# An antibody Fv against a rhodanese domain from Odontellaceae

This site on a rhodanese domain-containing protein from Odontellaceae poses a problem of mixed chemistry. Glutamates, arginines and histidines lie among nonpolar side chains, so a binder must accommodate both signs of charge and replace the hydrogen bonds that polar groups lose when water is displaced.

Target sequence, possibly one domain of the protein: MDLSSKEEVRKAASDPRVVFIDVRSHEEVSLKSLKRPYIHAPCVVTECNRLEEEGEKLVPEKDVPIVLFCRSGRRASKAKEVLQGMGYTNIFNAGGITDLDHLFED

Starting Fv: VH: QVQLQQPGTELVNPGASLKMSCKTSGYTFTDHNMHWVKQTPGQGLEWIGAINPDNGAKSYSQKFKGKATLTTDTSSSTAYMQLSSLTSEDSAVYYCARSEDDAMAYWGQGTSVTVSS VL: QIVLTQSPSSLAVSVGEKVTLSCKSSQSLYYSDSGKNLLAWYQQKSGRSPKLLLHWASTRASGVPDRFTGSGSGTDFTLTISSVKAEDLAVYYCQQSYSFPYTFGGGTKLEIK

Modelled complex:
């Protein structure tokens, strides 16, 4: 599992161009979602169809910070692999949504 | 493998509360949401609510708000549902079910609740 | 909340016959972000808990025989049993996972003549 450090995620999240991508299931998002704007692109551990098919439309700029999250980081690792294969260069795996939520508490 | 174990039968008095268990094994408890479903002969299957054991997030059907309370104990890998202020309308079979891929893939055997004086 | 209407309410068929069960939703169950229809089918035999047959309308759960297939999209869904076996005696329920509260159809009781 390819988790980014908390410091890397915090720095990426502070960039005004940051893109958050939730790769969890529809049910998981429906029960609780990130309190900041995000793209929902569901993945399973073997495939990330929306990112593969629509990734360039969803995130046109290849160098913007992308913060991926799921329940524990496993699906986000797959999503990072997919986005890297598409030429994205600034991708962070934040692991679970609970860890990511703590970064936005004021 | 994946097992959800529920008590078979509960006999309770009207007005009492009942906390029923759904003890899990064969998977990482916090990796999946848990659902609760009521079944009666005349009303079929009714979704009560769901809980995420990892963060405590919950959703309830409006019909069961104030009636049902969902909790979990991660140290024992057990989900709980408490029913309050029991009446004969609460006599039913209650299932716990673990979701995966937007469906309830694994079910407990159900707890048959009978509310009588 | 989303209403699911199943038809017929019951039917009786002989072993080997093809069976088609309908589930109609009061609103579309298509979720564009995943490309999936958020509809599941369950089988429940008397005295037992429900068993998942299909999720995402047409994806078979592990261990479910090939004779069970799901089809449809949006609001109209079908469960097909291509060659009914005696062990298929059960009530069949559809269930939507598009939005909370999750809802079930009223069920179709399948009897074997």
């Amino acid at each position: 599992m390819d988790l980014s450090s908390k410091e890397e995620v915090r720095k990426a999240a502070s960039d005004p161009r940051v893109v958050f991508i939730d790769v969890r299931s529809h049910e998981e998002v429906s029960l609780k979602s990130l309190k900041r704007p995000y793209i929902h692109a569901p993945c399973v551990v073997t495939e990330c169809n929306r990112l593969e098919e629509e990734g360039e439309k969803l995130v046109p700029e290849k160098d913007v910070p992308i913060v991926l999250f799921c329940r524990s980081g496993r699906r986000a690792s797959k999503a990072k692999e997919v986005l890297q294969g598409m030429g994205y260069t600034n991708i962070f795996n934040a692991g679970g949504i609970t860890d990511l939520d703590h970064l936005f508490e004021d | 493998q994946v097992q959800l174990q529920q008590p078979g039968t509960e006999l309770v008095n009207p007005g009492a509360s009942l906390k029923m268990s759904c003890k899990t094994s064969g998977y990482t408890f916090t990796d999946h949401n848990m659902h609760w479903v009521k079944q009666t002969p005349g009303q079929g299957l009714e979704w009560i609510g769901a809980i995420n054991p990892d963060n405590g997030a919950k959703s309830y059907s409006q019909k069961f708000k104030g009636k049902a309370t969902l909790t979990t104990d991660t140290s024992s890998s057990t989900a709980y549902m408490q029913l309050s202020s029991l009446t004969s309308e609460d006599s039913a079979v209650y299932y716990c079910a673990r979701s995966e891929d937007d469906a309830m893939a694994y079910w407990g055997q159900g707890t048959s609740v009978t509310v009588s004086s | 909340q989303i209403v699911l209407t199943q038809s017929p309410s019951s039917l009786a068929v002989s072993v080997g016959e093809k069976v088609t069960l309908s589930c109609k939703s009061s609103q579309s169950l298509y979720y564009s972000d995943s490309g999936k229809n958020l509809l599941a089918w369950y089988q429940q035999k008397s005295g037992r808990s429900p068993k998942l047959l299909l999720h995402w309308a047409s994806t078979r759960a592990s261990g479910v025989p090939d004779r069970f297939t799901g089809s449809g999209s949006g609001t109209d869904f079908t469960l097909t049993i291509s060659s009914v076996k005696a062990e298929d005696l059960a009530v069949y329920y559809c269930q939507q996972s598009y939005s909370f509260p999750y809802t079930f159809g009223g069920g179709t009781k399948l009897e074997i003549k």

All structures and outcomes here are computed predictions that have not been checked by experiment. Binder residues are marked HC (heavy chain) or LC (light chain), and unmarked residues belong to the target. Numbering is sequential along each chain rather than by an antibody scheme.

In the starting design, HC N33, HC H35, HC S99 and LC Y102 hydrogen-bonded to E27, while CDR-H1 and CDR-H2 held R71. The light chain covered H26, S30, L31, H40 and P42 and reached R50. Each design was made from and compared with the reference, the best design up to that point.

Design 1. HC D102E, in CDR-H3, scored above the starting design. The aspartate had hydrogen-bonded to the backbone of E27, whereas the glutamate bonded to that of H26. LC Y31 also gained a hydrogen bond to H26, and HC A57 lost its packing against K32. The extra methylene may have let the carboxylate reach a more comfortable geometry. This design became the reference.

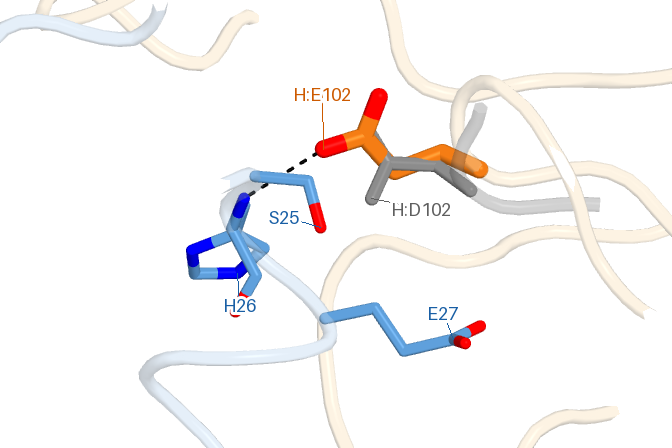
HC D102E is shown with the old side chain in gray, the new one in orange, and target S25, H26 and E27 in blue. These views use one predicted model apiece and draw its polar contacts as dashes; only those that persist from model to model count as bonds in the text.

Design 2. LC Y98N, in CDR-L3, was predicted to be neutral and was not kept. Both residues hydrogen-bonded to H26 through their own backbone, which probably explains why the ring was dispensable.

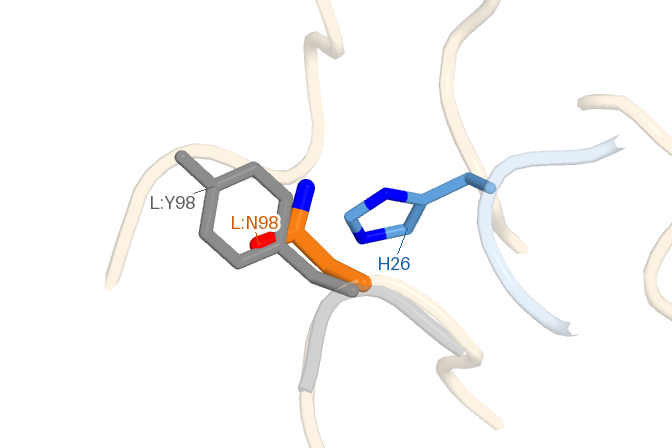
LC Y98N is shown beside target H26.

Design 3. HC D101N, in CDR-H3, scored level with the reference, which stayed in place. Acid and amide alike only grazed V44, suggesting that this charge contributed little to the interface.

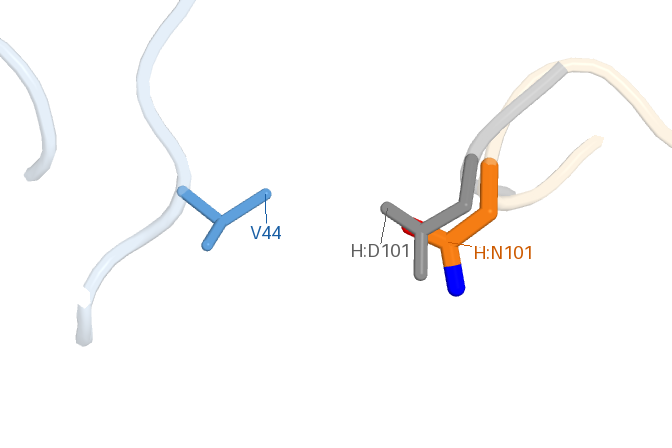
HC D101N is shown near target V44.

Design 4. HC D54Y + LC D33P outperformed the reference in silico. In CDR-H2, an aspartate that had only brushed R71 and T98 became a tyrosine lying against R71 and S72; aromatic rings make good partners for arginine's flat guanidinium group. In CDR-L1, proline gave up the aspartate's salt bridge to R50 and rested on H40. The new packing may have outweighed the lost ion pair, but neither mutation can be credited alone. Both were carried forward.

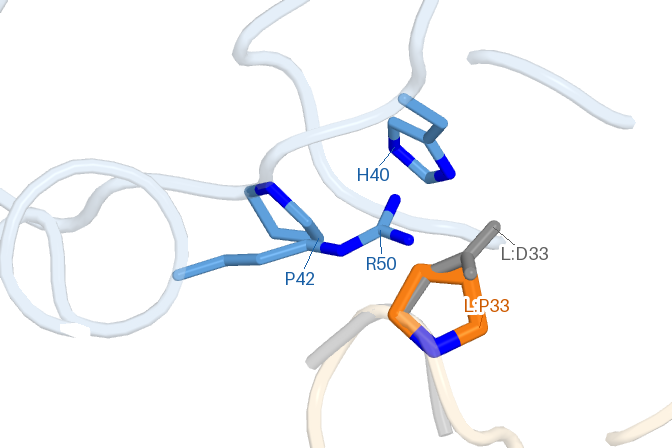
LC D33P is shown with target H40, P42 and R50.

Design 5. LC P33L gave a poorer predicted binder and was dropped. Leucine kept the contact with H40 and added one with R50, so lost contacts do not explain the result. Its bulk may have fitted this part of CDR-L1 poorly.

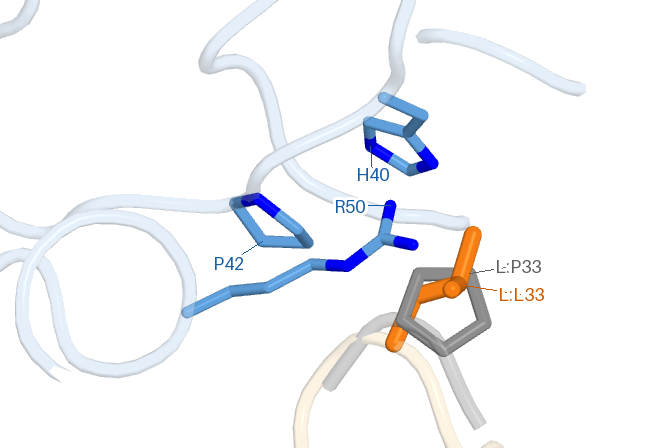
LC P33L is shown with target H40, P42 and R50.

Design 6. LC Y30F, in CDR-L1, was expected neither to help nor to hurt, and the reference stood. Neither ring made lasting contact with the target, so the deleted hydroxyl had no evident role at the interface.

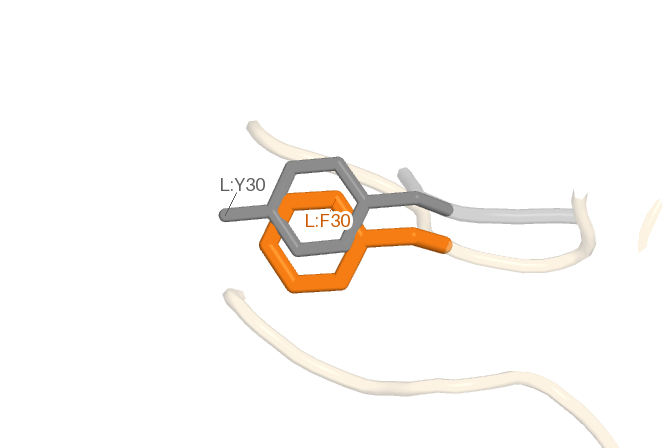
LC Y30F is shown with no target residue close enough to draw.

Design 7. LC Y98N, tried again on the newer reference, again scored about the same and was left out. The hydrogen bond from its backbone to H26 persisted with either side chain.

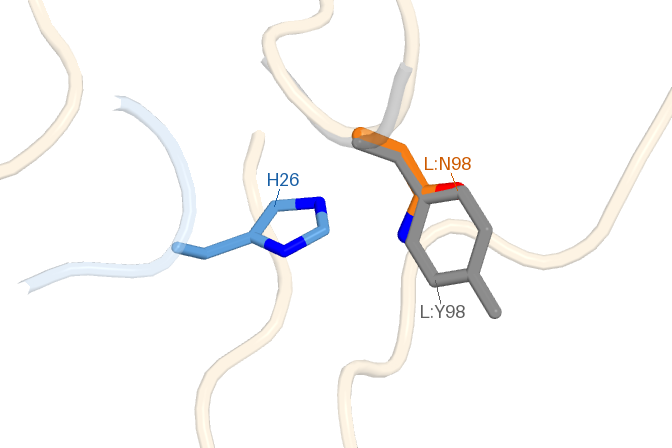
LC Y98N is shown next to target H26.

Design 8. LC Y31T, in CDR-L1, was predicted to be neutral. Tyrosine had packed against and hydrogen-bonded to both H26 and H40, while threonine scarcely reached H26. New packing of HC E102 on H26 and LC P33 on P42 may have compensated, a reminder that a well-connected residue can still be replaceable. The reference kept tyrosine.

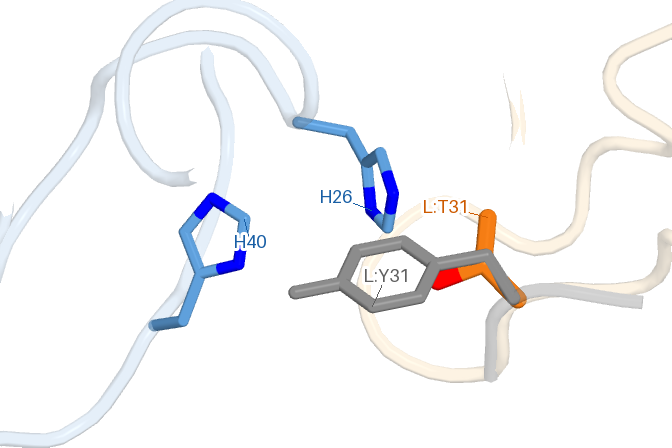
LC Y31T is shown with target H26 and H40.

Design 9. LC S34L, also in CDR-L1, matched the reference in silico and was not adopted. Leucine turned a glancing contact with P42 into fuller packing, and HC E102 settled against H26. The added nonpolar contact apparently offered no net gain.

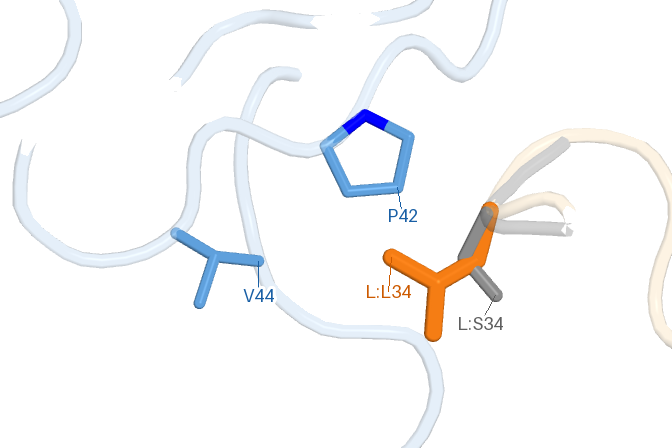
LC S34L is shown near target P42 and V44.

Design 10. HC A50I, in CDR-H2, scored on a par with the reference and was set aside. Alanine had hardly reached L31, whereas isoleucine lay against both L31 and E27. HC E102 gained packing on S25 and a hydrogen bond to the E27 backbone, but HC N33 lost its packing on E27. These changes may have cancelled.

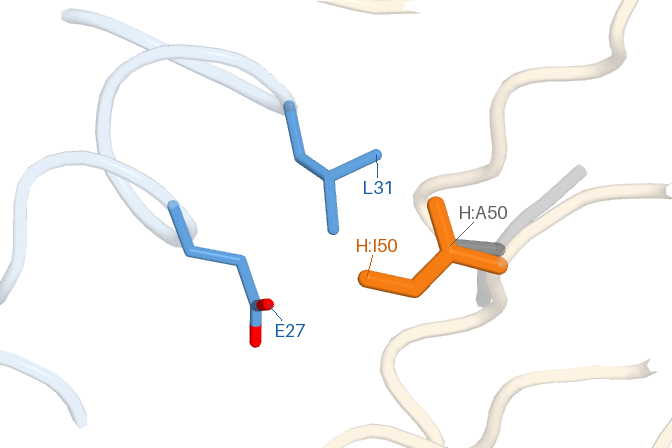
HC A50I is shown with target E27 and L31.

Design 11. LC S97T + LC F100S, both in CDR-L3, scored far below the reference and were discarded. LC T97 only skimmed H26, as serine had. At LC 100, however, the ring's packing against S30 and L31 vanished. LC Y102 also lost its hydrogen bond to E27, although HC H35 gained packing there. Losing the ring is the likelier cause, but the mutations were not tested separately.

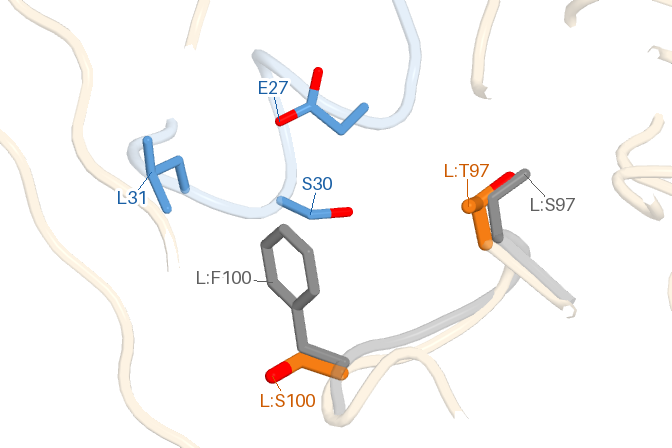
LC S97T + LC F100S are shown with target E27, S30 and L31.

Design 12. HC E102Y was predicted to be strongly deleterious, so glutamate stayed. The hydrogen bond to the H26 backbone disappeared, and tyrosine found no stable contact in its place. Both aspartate and glutamate had engaged this stretch of backbone, which suggests that it suits a carboxylate much better than a bulky ring.

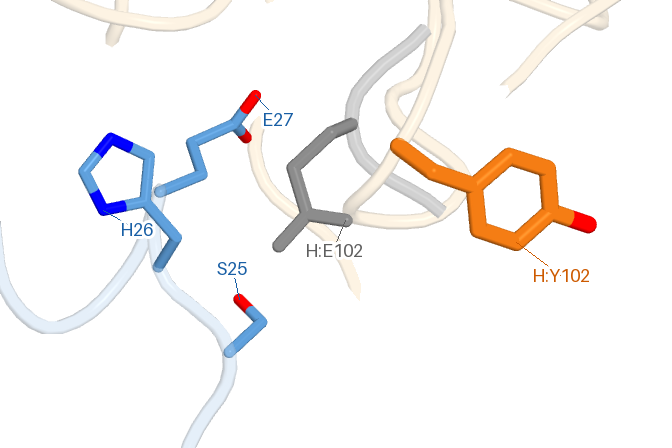
HC E102Y is shown with target S25, H26 and E27.

Design 13. LC P33A was an equivalent predicted binder, and proline was retained. Alanine rested on H40 just as proline had. Taken with the leucine result, this suggests that compact size mattered more here than proline's rigidity.

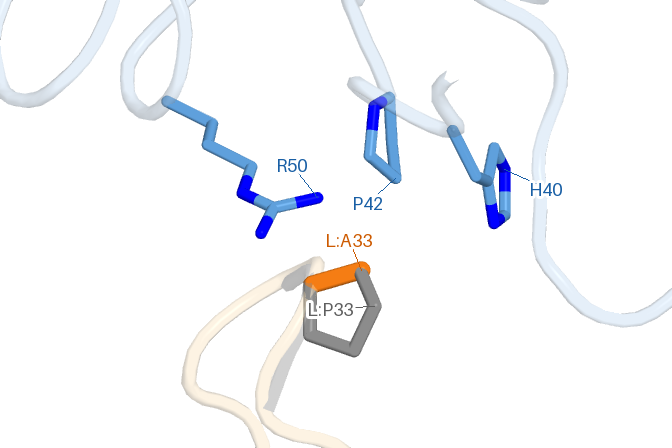
LC P33A is shown with target H40, P42 and R50.

Design 14. HC H32Y, in CDR-H1, made no appreciable difference in silico and was not kept. Either ring made only marginal contact with R71, and the loss of HC N33 packing on E27 carried no evident cost.

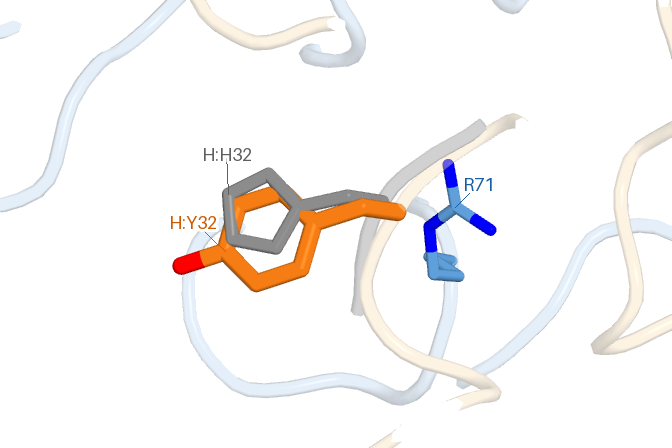
HC H32Y is shown beside target R71.

Design 15. HC I51V, in CDR-H2, was predicted to be neutral, leaving the reference unchanged. Both side chains were at the limit of contact with L31, so trimming a carbon presumably removed little of use.

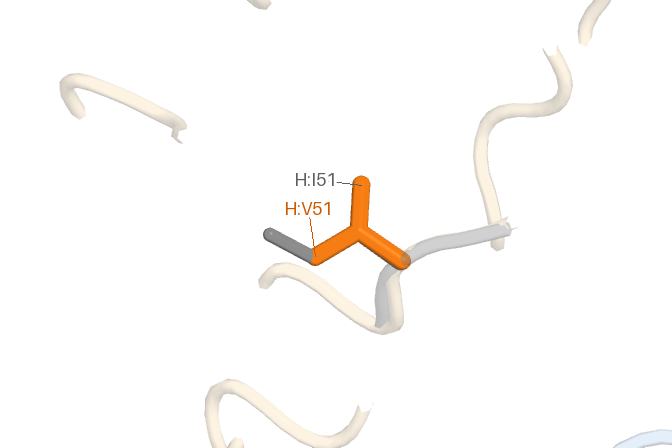
HC I51V is shown without target residues, none being near enough to draw.

Design 16. HC N52D, also in CDR-H2, gave a better predicted binder and became the reference. Asparagine's hydrogen bond to R71 was replaced by a salt bridge, with almost no change in side-chain shape. The new carboxylate also sat near the like-charged E28, but attraction to the arginine apparently outweighed that repulsion.

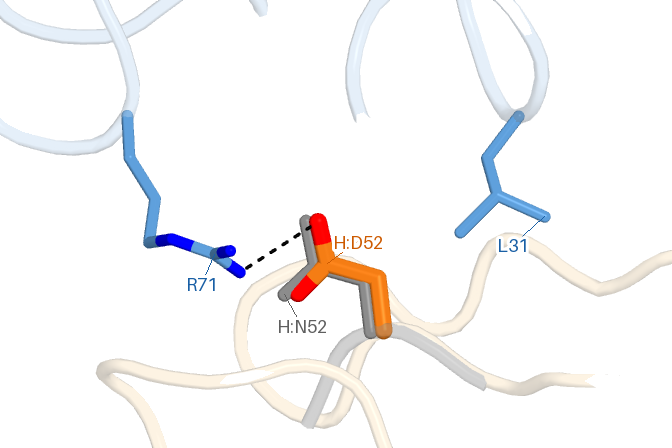
HC N52D is shown with target L31 and R71.

Design 17. LC L38Y + LC Y98N scored level with the new reference, and neither was adopted. In CDR-L1, tyrosine lay against H26 as leucine had, while LC N98 added a hydrogen bond to H26 alongside its backbone bond. HC E102 gained packing on H26 and E27 and a bond to the E27 backbone, but LC Y31 lost its bond to H26. The contacts seem to have been rearranged without net benefit.

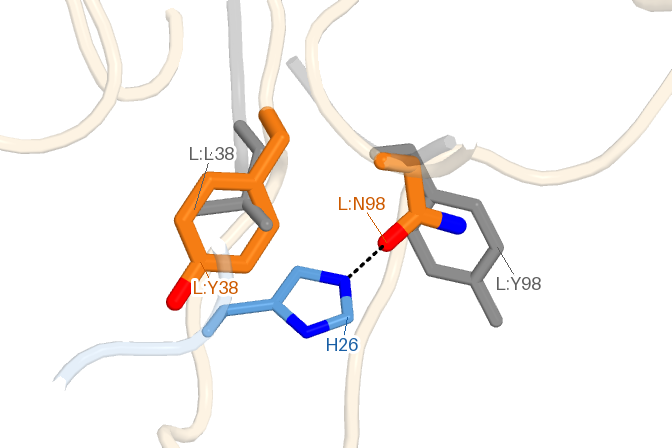
LC L38Y + LC Y98N are shown around target H26.

Design 18. HC Y54R + LC S34W underperformed the reference in silico and were dropped. HC R54 still lay against R71 but lost the tyrosine's contact with S72 and brought positive charges together, while HC D52 was no longer close to E28 and HC N55 gained packing on K32. Tryptophan extended the LC 34 contact from P42 to C43, V44 and E47. Repulsion at R71 is a plausible cause, though a cost from the bulky tryptophan cannot be excluded.

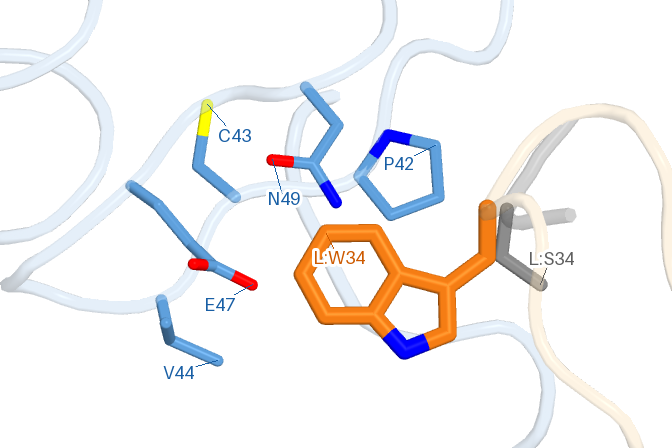
LC S34W is shown with target P42, C43, V44, E47 and N49.

The best design overall was design 16, carrying HC N52D + HC D54Y + HC D102E + LC D33P. It was a far better predicted binder than the starting Fv, and its interface was modelled with confidence.

Final Fv: VH: QVQLQQPGTELVNPGASLKMSCKTSGYTFTDHNMHWVKQTPGQGLEWIGAIDPYNGAKSYSQKFKGKATLTTDTSSSTAYMQLSSLTSEDSAVYYCARSEDEAMAYWGQGTSVTVSS VL: QIVLTQSPSSLAVSVGEKVTLSCKSSQSLYYSPSGKNLLAWYQQKSGRSPKLLLHWASTRASGVPDRFTGSGSGTDFTLTISSVKAEDLAVYYCQQSYSFPYTFGGGTKLEIK

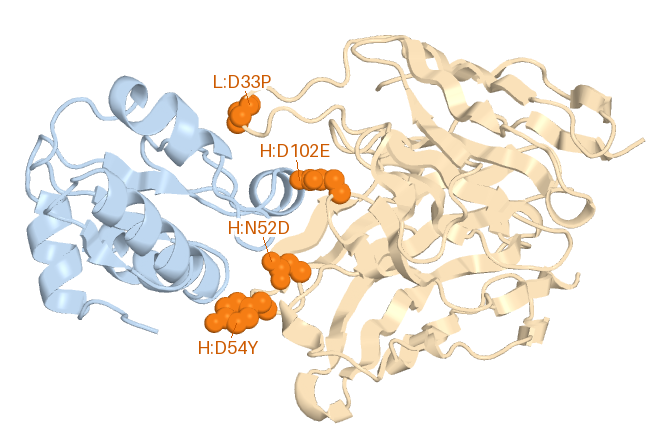
The whole final complex is shown with the target in pale blue, the binder in pale orange and the side chains that differ from the start as orange spheres.

The predictions favor a binder that holds both R71 and the helical stretch from H26 to L31. Around R71, they favor an aspartate at HC 52 and probably an aromatic ring at HC 54, supported by hydrogen bonds from HC N33 and the HC D31 backbone. Along the helix, they favor glutamate at HC 102 for the H26 backbone and, most likely, a large nonpolar ring at LC 100 for S30 and L31. E27 retained its polar partners HC N33, HC H35, HC S99 and LC Y102, although none was tested by mutation. LC 33, which lay against H40 or, in the final model, R50, appears best kept compact, as proline or alanine.

The predictions argue against tyrosine at HC 102 and leucine at LC 33. Less certainly, because the evidence came from paired mutations, they argue against removing the LC 100 ring or placing a positive charge beside R71. Extra bulk at HC 50, LC 34 or LC 38 brought no predicted gain, so this target appears to reward matched charge and fit more than added contact.